The starting design is a nanobody that sits against a largely helical face of its target, the UPF0122 protein Dpep_1842 from Dethiosulfovibrio. All structures and binding effects described here are inferred by computation, not observed in experiments.

Target sequence: MDANKLDRRFYIAGLYDLYGPVLTEKQRRIYEMHDLQDLSLSEISDELGISRQGISDQLQRARDRLDELENLLGFFERSAAWDGVYADVLRLVDLERDRLPSDFISEIRAILSEVD

Starting nanobody: QVQLVESGGGSVQAGGSLRLSCVASGDTSRILGMGWFRQAPGKEREGVAALYTRTGYTYYADSVKGRFTVSLDNAKNTVYLQMNSLKPEDTALYYCAAFAIPPGGSYNSGNSIYWGQGTQVTVSA

Predicted structure:
């Protein structure tokens, strides 16, 4: 398992978490079986009755569609940036914990937990 | 920006078990996946097991399926590799890896793959 291929696989999984609903049901099922459940093309072919080439084509289309959506919309990058900001705010609060009232810390955590 | 520290390596007889640990620190909020790679003498580094941190879906090399389990403790930012039924061919230097979104968030602008220093696993016949 090559590190660069695994890195690509994790990135596409991140996109799938956001954009998966815009794929066809067939594309979602095939992608989940192969990329998330680690089934082989042969195992998926046996299960779904689709040729190995047909499965490979649908996987590629699903991944390409996810890339295209992120190129157009940028929601994954925005979400990742927000996660970083949220983590940075909490880190600063924790660094100054001894100088902050506990109810202030609780309110900040409550406010940040409402961001989704 | 992400630091990884492995522990838990050692020597064990064939059939034995070991548990590796890797603690992530620094900018861990952008980590998409974590996993384990290994390198035996004279061989290239190969992926052993990994997981996608948001859902916990796992990937295993065929050579370790059913024997190794990767898991994550999000509260401790720690990924584990439970190695059971160890074989002499599992002998290698084991590296923790973290796969992070690069600054700017574009996959095409270069990936941030962070590596630990490695922990040795030796399995005697």
């Amino acid at each position: 398992m090559d590190a660069n291929k695994l890195d690509r696989r994790f990135y596409i999984a991140g996109l799938y978490d956001l954009y998966g609903p815009v794929l066809t049901e067939k594309q979602r099922r095939i992608y989940e079986m192969h990329d998330l459940q680690d089934l082989s093309l042969s195992e998926i072919s046996d299960e779904l009755g689709i040729s190995r080439q047909g499965i490979s084509d649908q996987l590629q289309r699903a991944r390409d569609r996810l890339d295209e959506l992120e190129n157009l919309l940028g929601f994954f990058e925005r979400s990742a940036a927000w996660d970083g900001v949220y983590a940075d705010v909490l880190r600063l609060v924790d660094l100054e914990r001894d100088r902050l009232p506990s109810d202030f810390i609780s309110e900040i955590r409550a406010i940040l937990s409402e961001v989704d | 920006q992400v630091q990884l520290v492995e522990s838990g390596g050692g020597s064990v007889q064939a059939g034995g078990s070991l548990r590796l640990s890797c603690v992530a620190s620094g900018d861990t909020s952008r980590i998409l996946g974590m996993g384990w790679f290994r390198q035996a003498p004279g061989k290239e580094r190969e992926g052993v097991a990994a997981l996608y941190t948001r859902t916990g879906y796992t990937y295993y090399a065929d050579s370790v399926k059913g024997r190794f389990t990767v898991s994550l403790d999000n509260a401790k930012n720690t990924v584990y590799l439970q190695m059971n039924s160890l074989k002499p061919e599992d002998t290698a230097l084991y590296y923790c890896a973290a796969f992070a979104i690069p600054p700017g968030g574009s996959y095409n602008s270069g990936n941030s793959i962070y590596w630990g220093q490695g922990t040795q696993v030796t399995v005697s016949a």

Residues are numbered sequentially along each chain, not by an antibody scheme. The binder's Leu32, Ala50, Tyr52, Tyr59 and Phe99 gather around the target's Phe10, while framework residues Phe37 and Trp115 meet the target's Ala3. Farther out, the binder's Arg30 and Lys65 form salt bridges with the target's Glu77 and Asp38, respectively. Each variant is made from the best design so far, called the parent, and compared with it.

## Ser29 to Tyr and Tyr57 to Lys

Ser29 in CDR1 only grazes the target's Asp83, Gly84 and Ala87, and Tyr57 in CDR2 rests on the target's Leu36. Replacing both is expected to help, and this variant becomes the parent. Tyr29 lies against the target's Asp83 and Gly84, where glycine leaves room for a ring. Lys57 keeps the Leu36 contact, hydrogen-bonds to that residue's backbone and forms a salt bridge with the target's Asp38. Either replacement could account for the gain.

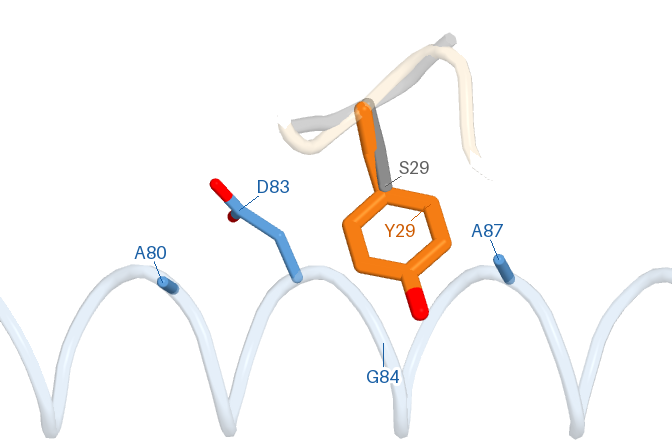
Ser29 to Tyr near the target's Asp83, Gly84 and Ala87, with the old side chain gray, the new one orange and target residues blue. These views use one predicted model apiece and draw its polar contacts as dashes; the text follows the consensus of the predictions, so the two can differ.

## Phe99 to Trp and Tyr107 to Arg

In CDR3, Phe99 touches the target's Leu6, Asp7 and Phe10, and Tyr107 touches its Asp7, Arg8 and Tyr11. The pair of replacements is predicted to be harmful. Trp99 adds a hydrogen bond to the target's Ala3 backbone, but Arg107 moves away to the target's Glu70 and Asn71. The binder's Phe37 and Ala50 also lose contacts, suggesting disturbed central packing.

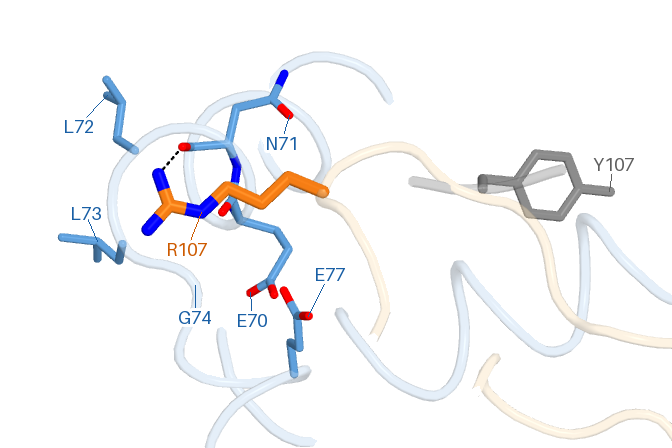
Tyr107 to Arg near the target's Glu70 and Asn71, with the parent laid onto the variant's pose.

## Phe99 to Tyr and Ile113 to Leu

This variant changes Phe99, beside the target's Leu6, Asp7 and Phe10, along with Ile113, which leans on the target's Ala3 and Asp7. Conservative as they look, the replacements are expected to hurt badly. No reliable binding arrangement emerges, so contacts cannot show why.

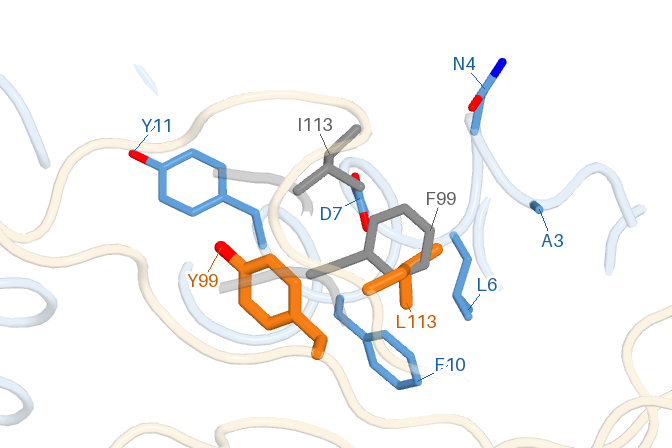
Phe99 to Tyr and Ile113 to Leu near the target's Ala3, Leu6, Asp7 and Phe10.

## Phe99 to Glu and Ile113 to Met

The same two binder residues, covering the target's Ala3, Leu6, Asp7 and Phe10, now become an acid and a flexible nonpolar residue. The prediction is that this is very harmful, and the binder's placement is uncertain. A carboxylate would plausibly suit neither the nonpolar patch nor the target's Asp7, though Met113 may share responsibility.

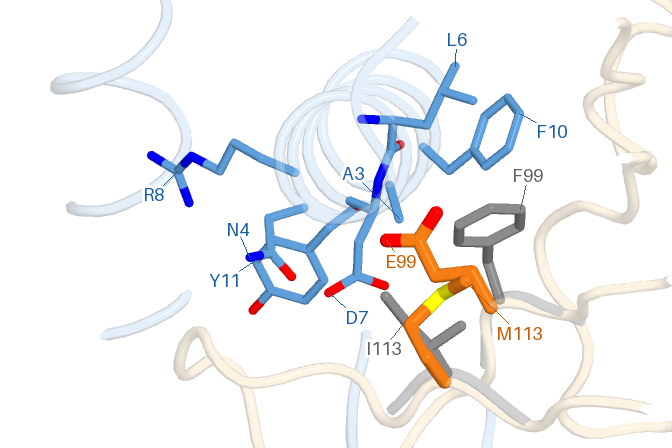
Phe99 to Glu and Ile113 to Met, laid onto the parent's pose, near the target's Ala3, Leu6, Asp7 and Phe10.

## Phe99 to Trp

Here only the ring against the target's Leu6, Asp7 and Phe10 changes. That is expected to hurt greatly, more than it does alongside Arg107. Trp99 keeps those partners and hydrogen-bonds to the target's Ala3 backbone, yet the binder's Phe37 again loses Leu6 and its Ala50 loses Phe10. The larger ring may wedge its neighbors away from the target.

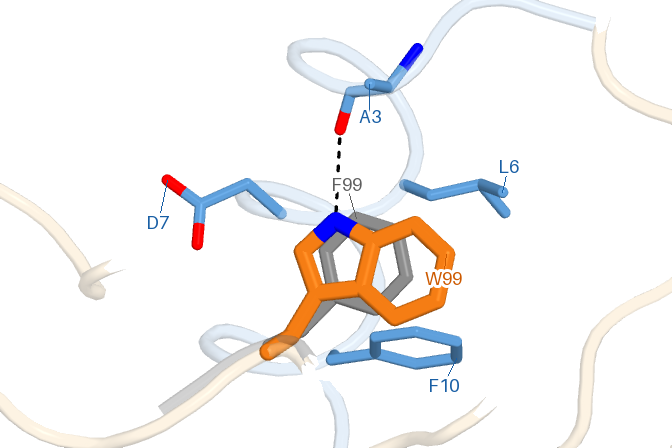
Phe99 to Trp among the target's Ala3, Leu6, Asp7 and Phe10.

## Ile101 to Val

Ile101 in CDR3 rests on the target's Phe76 and Ala80. Shortening it is predicted to be harmless but no improvement, so the parent stays. Valine reaches both residues, which suggests the extra carbon contributes little.

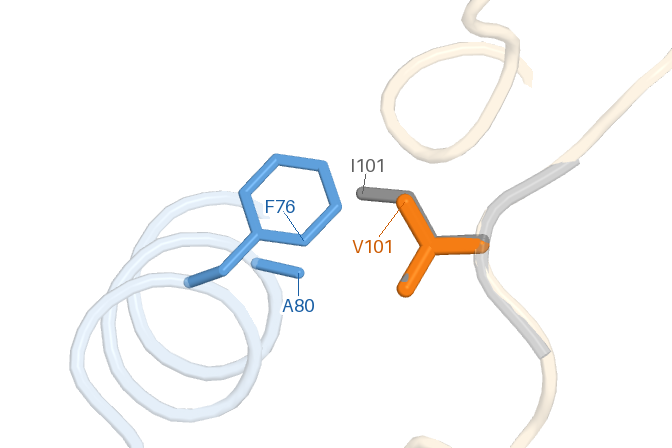
Ile101 to Val beside the target's Phe76 and Ala80.

## Tyr59 to Trp and Ser112 to Gly

Tyr59 in CDR2 lies against the target's Arg9 and Phe10, and Ser112 in CDR3 hydrogen-bonds to the target's Asp7. Together the replacements are expected to make little difference, and neither is kept. Trp59 shifts toward the target's Met1 and Leu6. The serine's hydrogen bond disappears, but the binder's Gly110 backbone bonds to Asp7, so gains and losses may cancel.

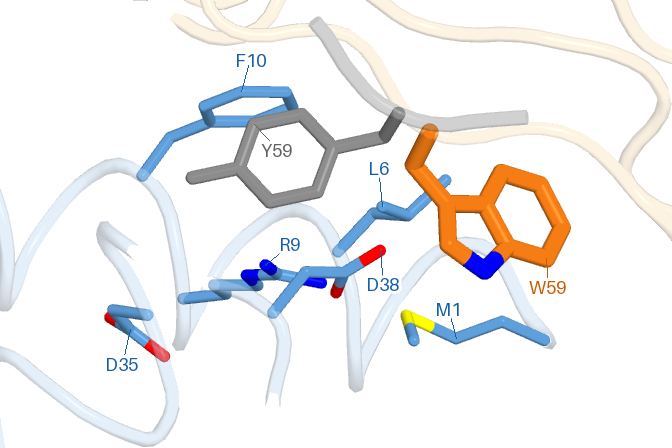
Tyr59 to Trp near the target's Met1, Leu6, Arg9 and Phe10.

## Phe99 to Tyr

A single hydroxyl is added to the ring that meets the target's Leu6, Asp7 and Phe10. This is predicted to be very harmful. Tyr99 touches the same residues, so the contacts do not explain the loss. Possibly the site is too snug and nonpolar for a hydroxyl, which would fit tryptophan's result too.

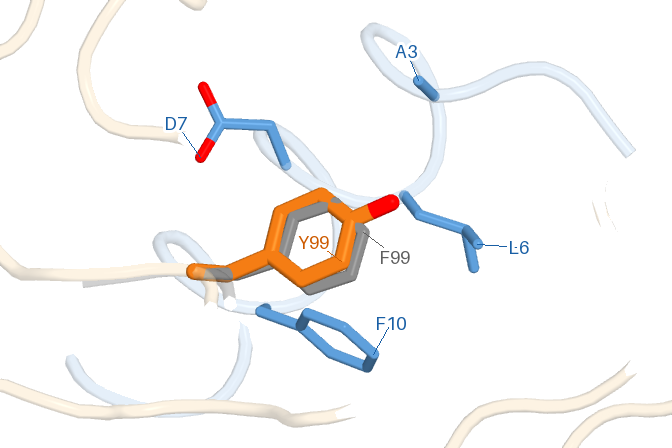
Phe99 to Tyr among the target's Ala3, Leu6, Asp7 and Phe10.

## Tyr29 to His and Gly33 to Glu

In CDR1, Tyr29 covers the target's Asp83 and Gly84, while Gly33 just brushes the target's Phe10. Changing both is expected to hurt severely, and no dependable complex is modelled. Glu33 might force bulk and charge against Phe10, but its effect cannot be separated from that of His29.

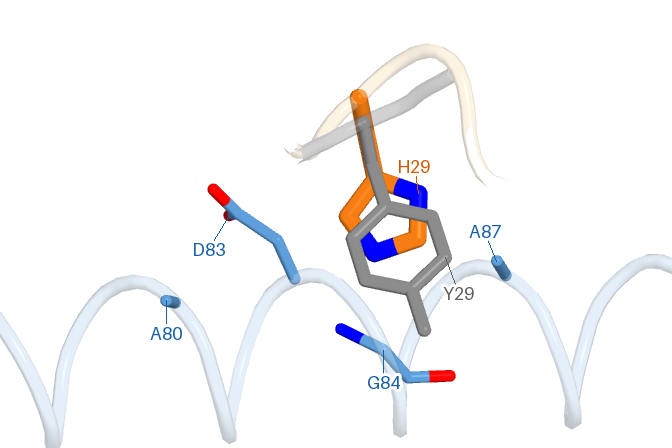
Tyr29 to His, laid onto the parent's pose, near the target's Asp83, Gly84 and Ala87.

## Phe99 to Gly and Gly110 to Arg

This variant removes the ring that contacts the target's Leu6, Asp7 and Phe10, and adds a side chain at Gly110, which skims the target's Asn4 and Asp7. The combination is predicted to be highly harmful, with no trustworthy docked structure. A cavity at binder position 99 is a plausible cause, although arginine could also strain the loop.

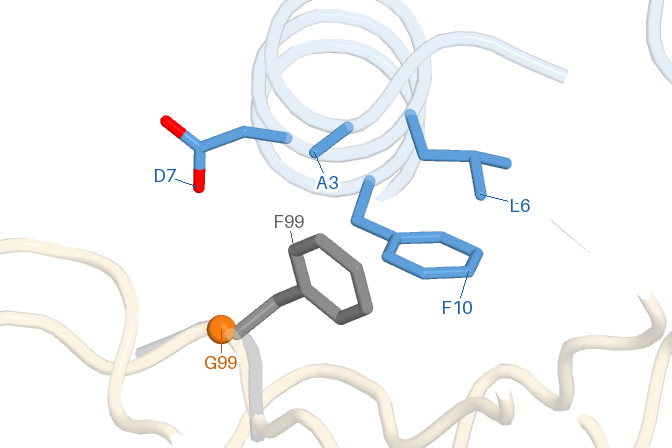
Phe99 to Gly, laid onto the parent's pose, near the target's Leu6, Asp7 and Phe10.

## Leu51 to Ser and Ser109 to Glu

Both binder residues make only glancing contact, Leu51 with the target's Phe10 and Ser109 with its Asn4 and Asp7. Replacing them is expected to hurt. Ser51 remains marginal, Glu109 finds no stable partner, and the binder's Tyr107 and Ser112 each lose an interaction with Asp7. Repulsion from that aspartate may shift CDR3, or losing leucine may loosen the nanobody's own packing.

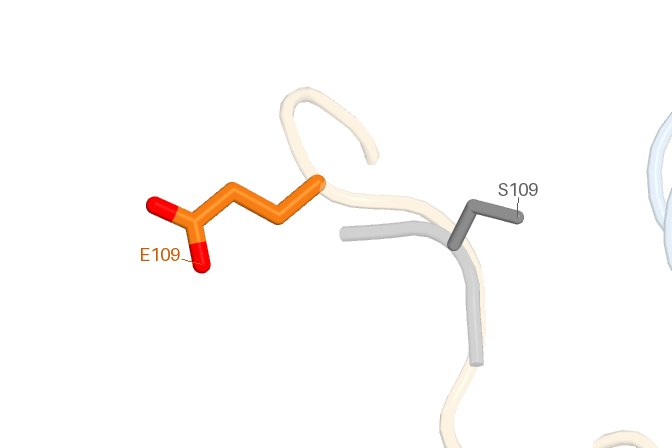
Ser109 to Glu, with the parent laid onto the variant's pose and no target residue close enough to draw.

## Lys57 to Pro

Lys57 touches the target's Leu36, hydrogen-bonds to its backbone and pairs with the target's Asp38. Proline here is predicted to be helpful, and the variant becomes the parent. Pro57 keeps only the Leu36 packing, but the binder's Tyr59 regains a hydrogen bond to the target's Asp35 backbone, present in the starting design, and settles against Asp35 and Asp38. A compact, rigid residue may position Tyr59 better, outweighing an exposed salt bridge.

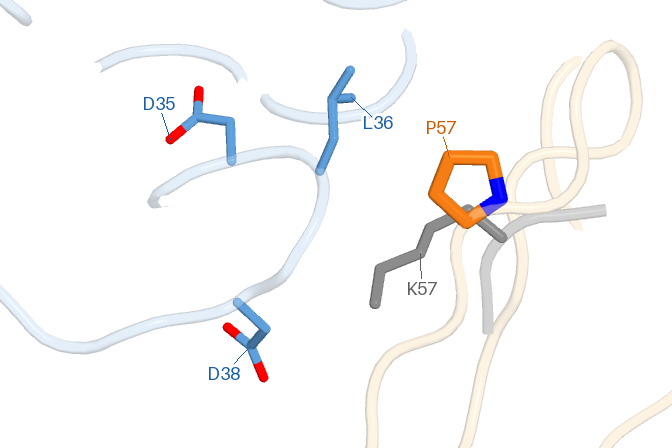
Lys57 to Pro beside the target's Asp35, Leu36 and Asp38.

## Leu32 to Tyr

Leu32 in CDR1 spans the target's Phe10 and Phe76. The replacement is expected neither to help nor to hurt, and is not kept. Tyr32 retains both partners, reaches the target's Tyr11 and hydrogen-bonds to its Asp7. Losses elsewhere, including the binder's Ala50 on the target's Leu6, may offset these additions.

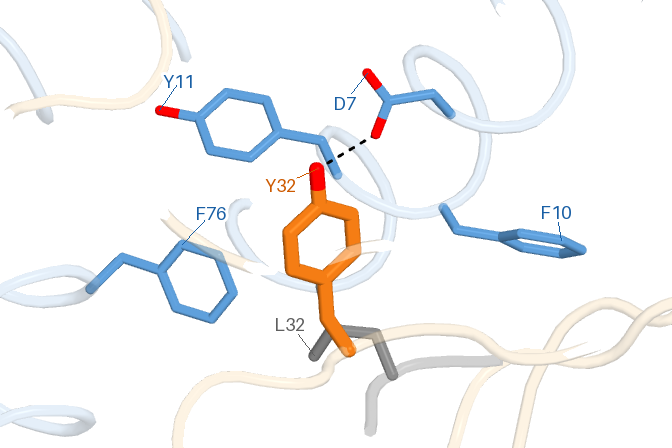
Leu32 to Tyr among the target's Asp7, Phe10, Tyr11 and Phe76.

## Tyr29 to Gln and Gly33 to Pro

Tyr29 now lies along the target's Asp83, Gly84 and Ala87, and Gly33 still sits at the edge of the target's Phe10. This pair is predicted to do great harm, leaving the binding arrangement unresolved. Proline could distort the backbone, and glutamine gives up the ring's flat surface. Again the two positions change together, so neither can be singled out.

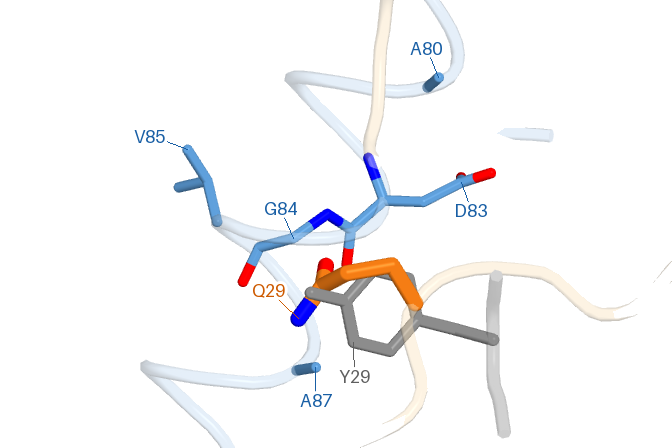
Tyr29 to Gln, laid onto the parent's pose, near the target's Asp83, Gly84 and Ala87.

## Tyr59 to Asp

Tyr59 contacts the target's Arg9, Phe10, Asp35 and Asp38, and hydrogen-bonds to the Asp35 backbone. Aspartate in its place is expected to hurt. Asp59 forms a salt bridge with Arg9 and touches the target's Met1 and Leu6, but leaves Phe10 and puts a negative charge near Asp38. The ion pair apparently cannot repay that repulsion and the lost aromatic packing.

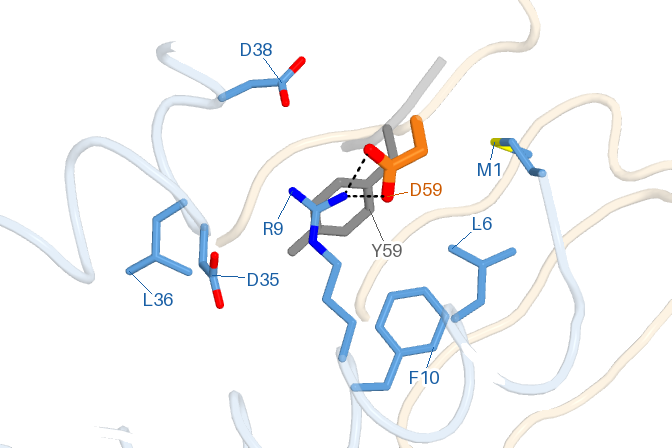
Tyr59 to Asp near the target's Met1, Leu6, Arg9, Phe10 and Asp38.

## Arg54 to Ile and Tyr59 to Ser

Arg54 in CDR2 lightly touches the target's Gly14, Asp17 and Phe76, while Tyr59 spans its Arg9, Phe10, Asp35 and Asp38. The replacements are predicted to be severely harmful, and the model cannot place the binder with confidence. Losing the ring probably matters, as with aspartate, but removing a positive charge near Asp17 may contribute.

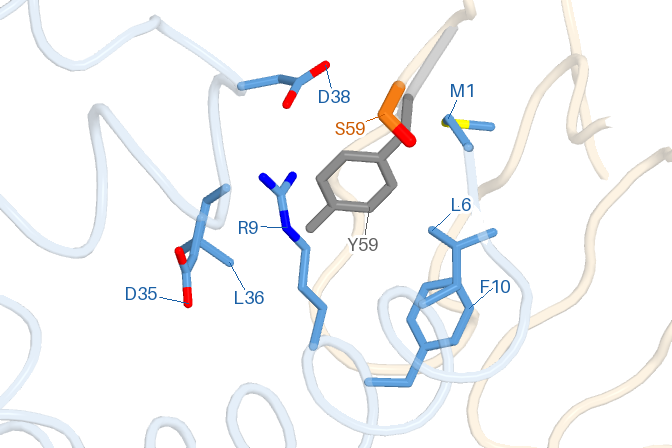
Tyr59 to Ser, laid onto the parent's pose, near the target's Arg9, Phe10, Asp35 and Asp38.

## Ile101 to Leu

Ile101, against the target's Phe76 and Ala80, becomes its isomer. The change is predicted to be harmless, without gain, and the parent is retained. Leu101 keeps Phe76 and trades Ala80 for the target's Tyr11. As with valine, nonpolar contact seems to matter more than exact shape.

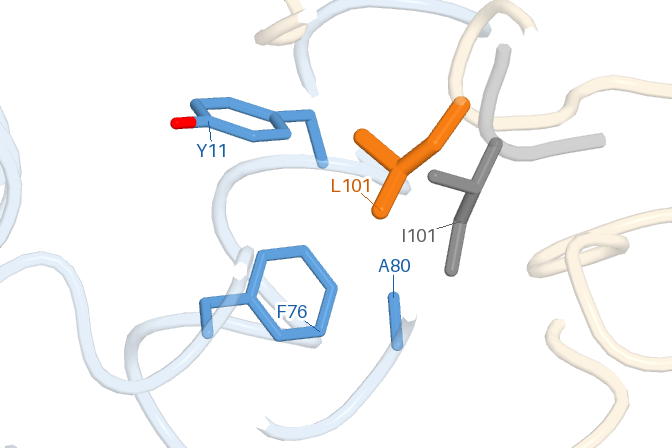
Ile101 to Leu near the target's Tyr11, Phe76 and Ala80.

## What the target wants

The best design carries Ser29 to Tyr and Tyr57 to Pro, the latter by way of lysine. It is predicted to bind better than the starting design, with moderate confidence in the modelled interface.

Final nanobody: QVQLVESGGGSVQAGGSLRLSCVASGDTYRILGMGWFRQAPGKEREGVAALYTRTGPTYYADSVKGRFTVSLDNAKNTVYLQMNSLKPEDTALYYCAAFAIPPGGSYNSGNSIYWGQGTQVTVSA

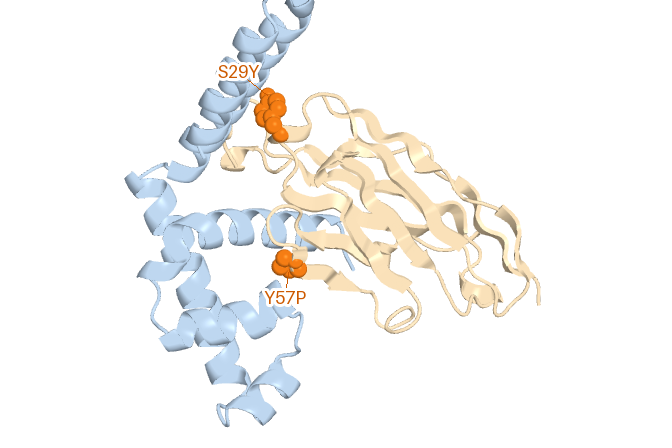
The final complex, with the target pale blue, the binder pale orange and the side chains that differ from the start as orange spheres.

The predictions favor close nonpolar packing around the target's Ala3, Leu6 and Phe10. Binder position 99 is the most clearly demanding: it needs phenylalanine, and even tyrosine or tryptophan is expected to hurt greatly. Position 59 favors an aromatic ring, with tyrosine also bonding to the target's Asp35 backbone, and position 57 prefers proline to lysine against the target's Leu36. The binder's Tyr52 and Tyr107 supply hydrogen bonds to the target's Asp17 and Asp7, and its Tyr29 extends the interface over the target's Gly84, though none of these is varied alone.

Near the target's Phe76 there is more freedom: binder position 32 accepts leucine or tyrosine, and position 101 accepts isoleucine, valine or leucine. On the evidence of paired replacements only, the predictions favor keeping the binder's Gly33 and avoiding acids near the target's Asp7. They also argue against an acid at binder position 59, and against giving up central packing for an extra hydrogen bond or salt bridge.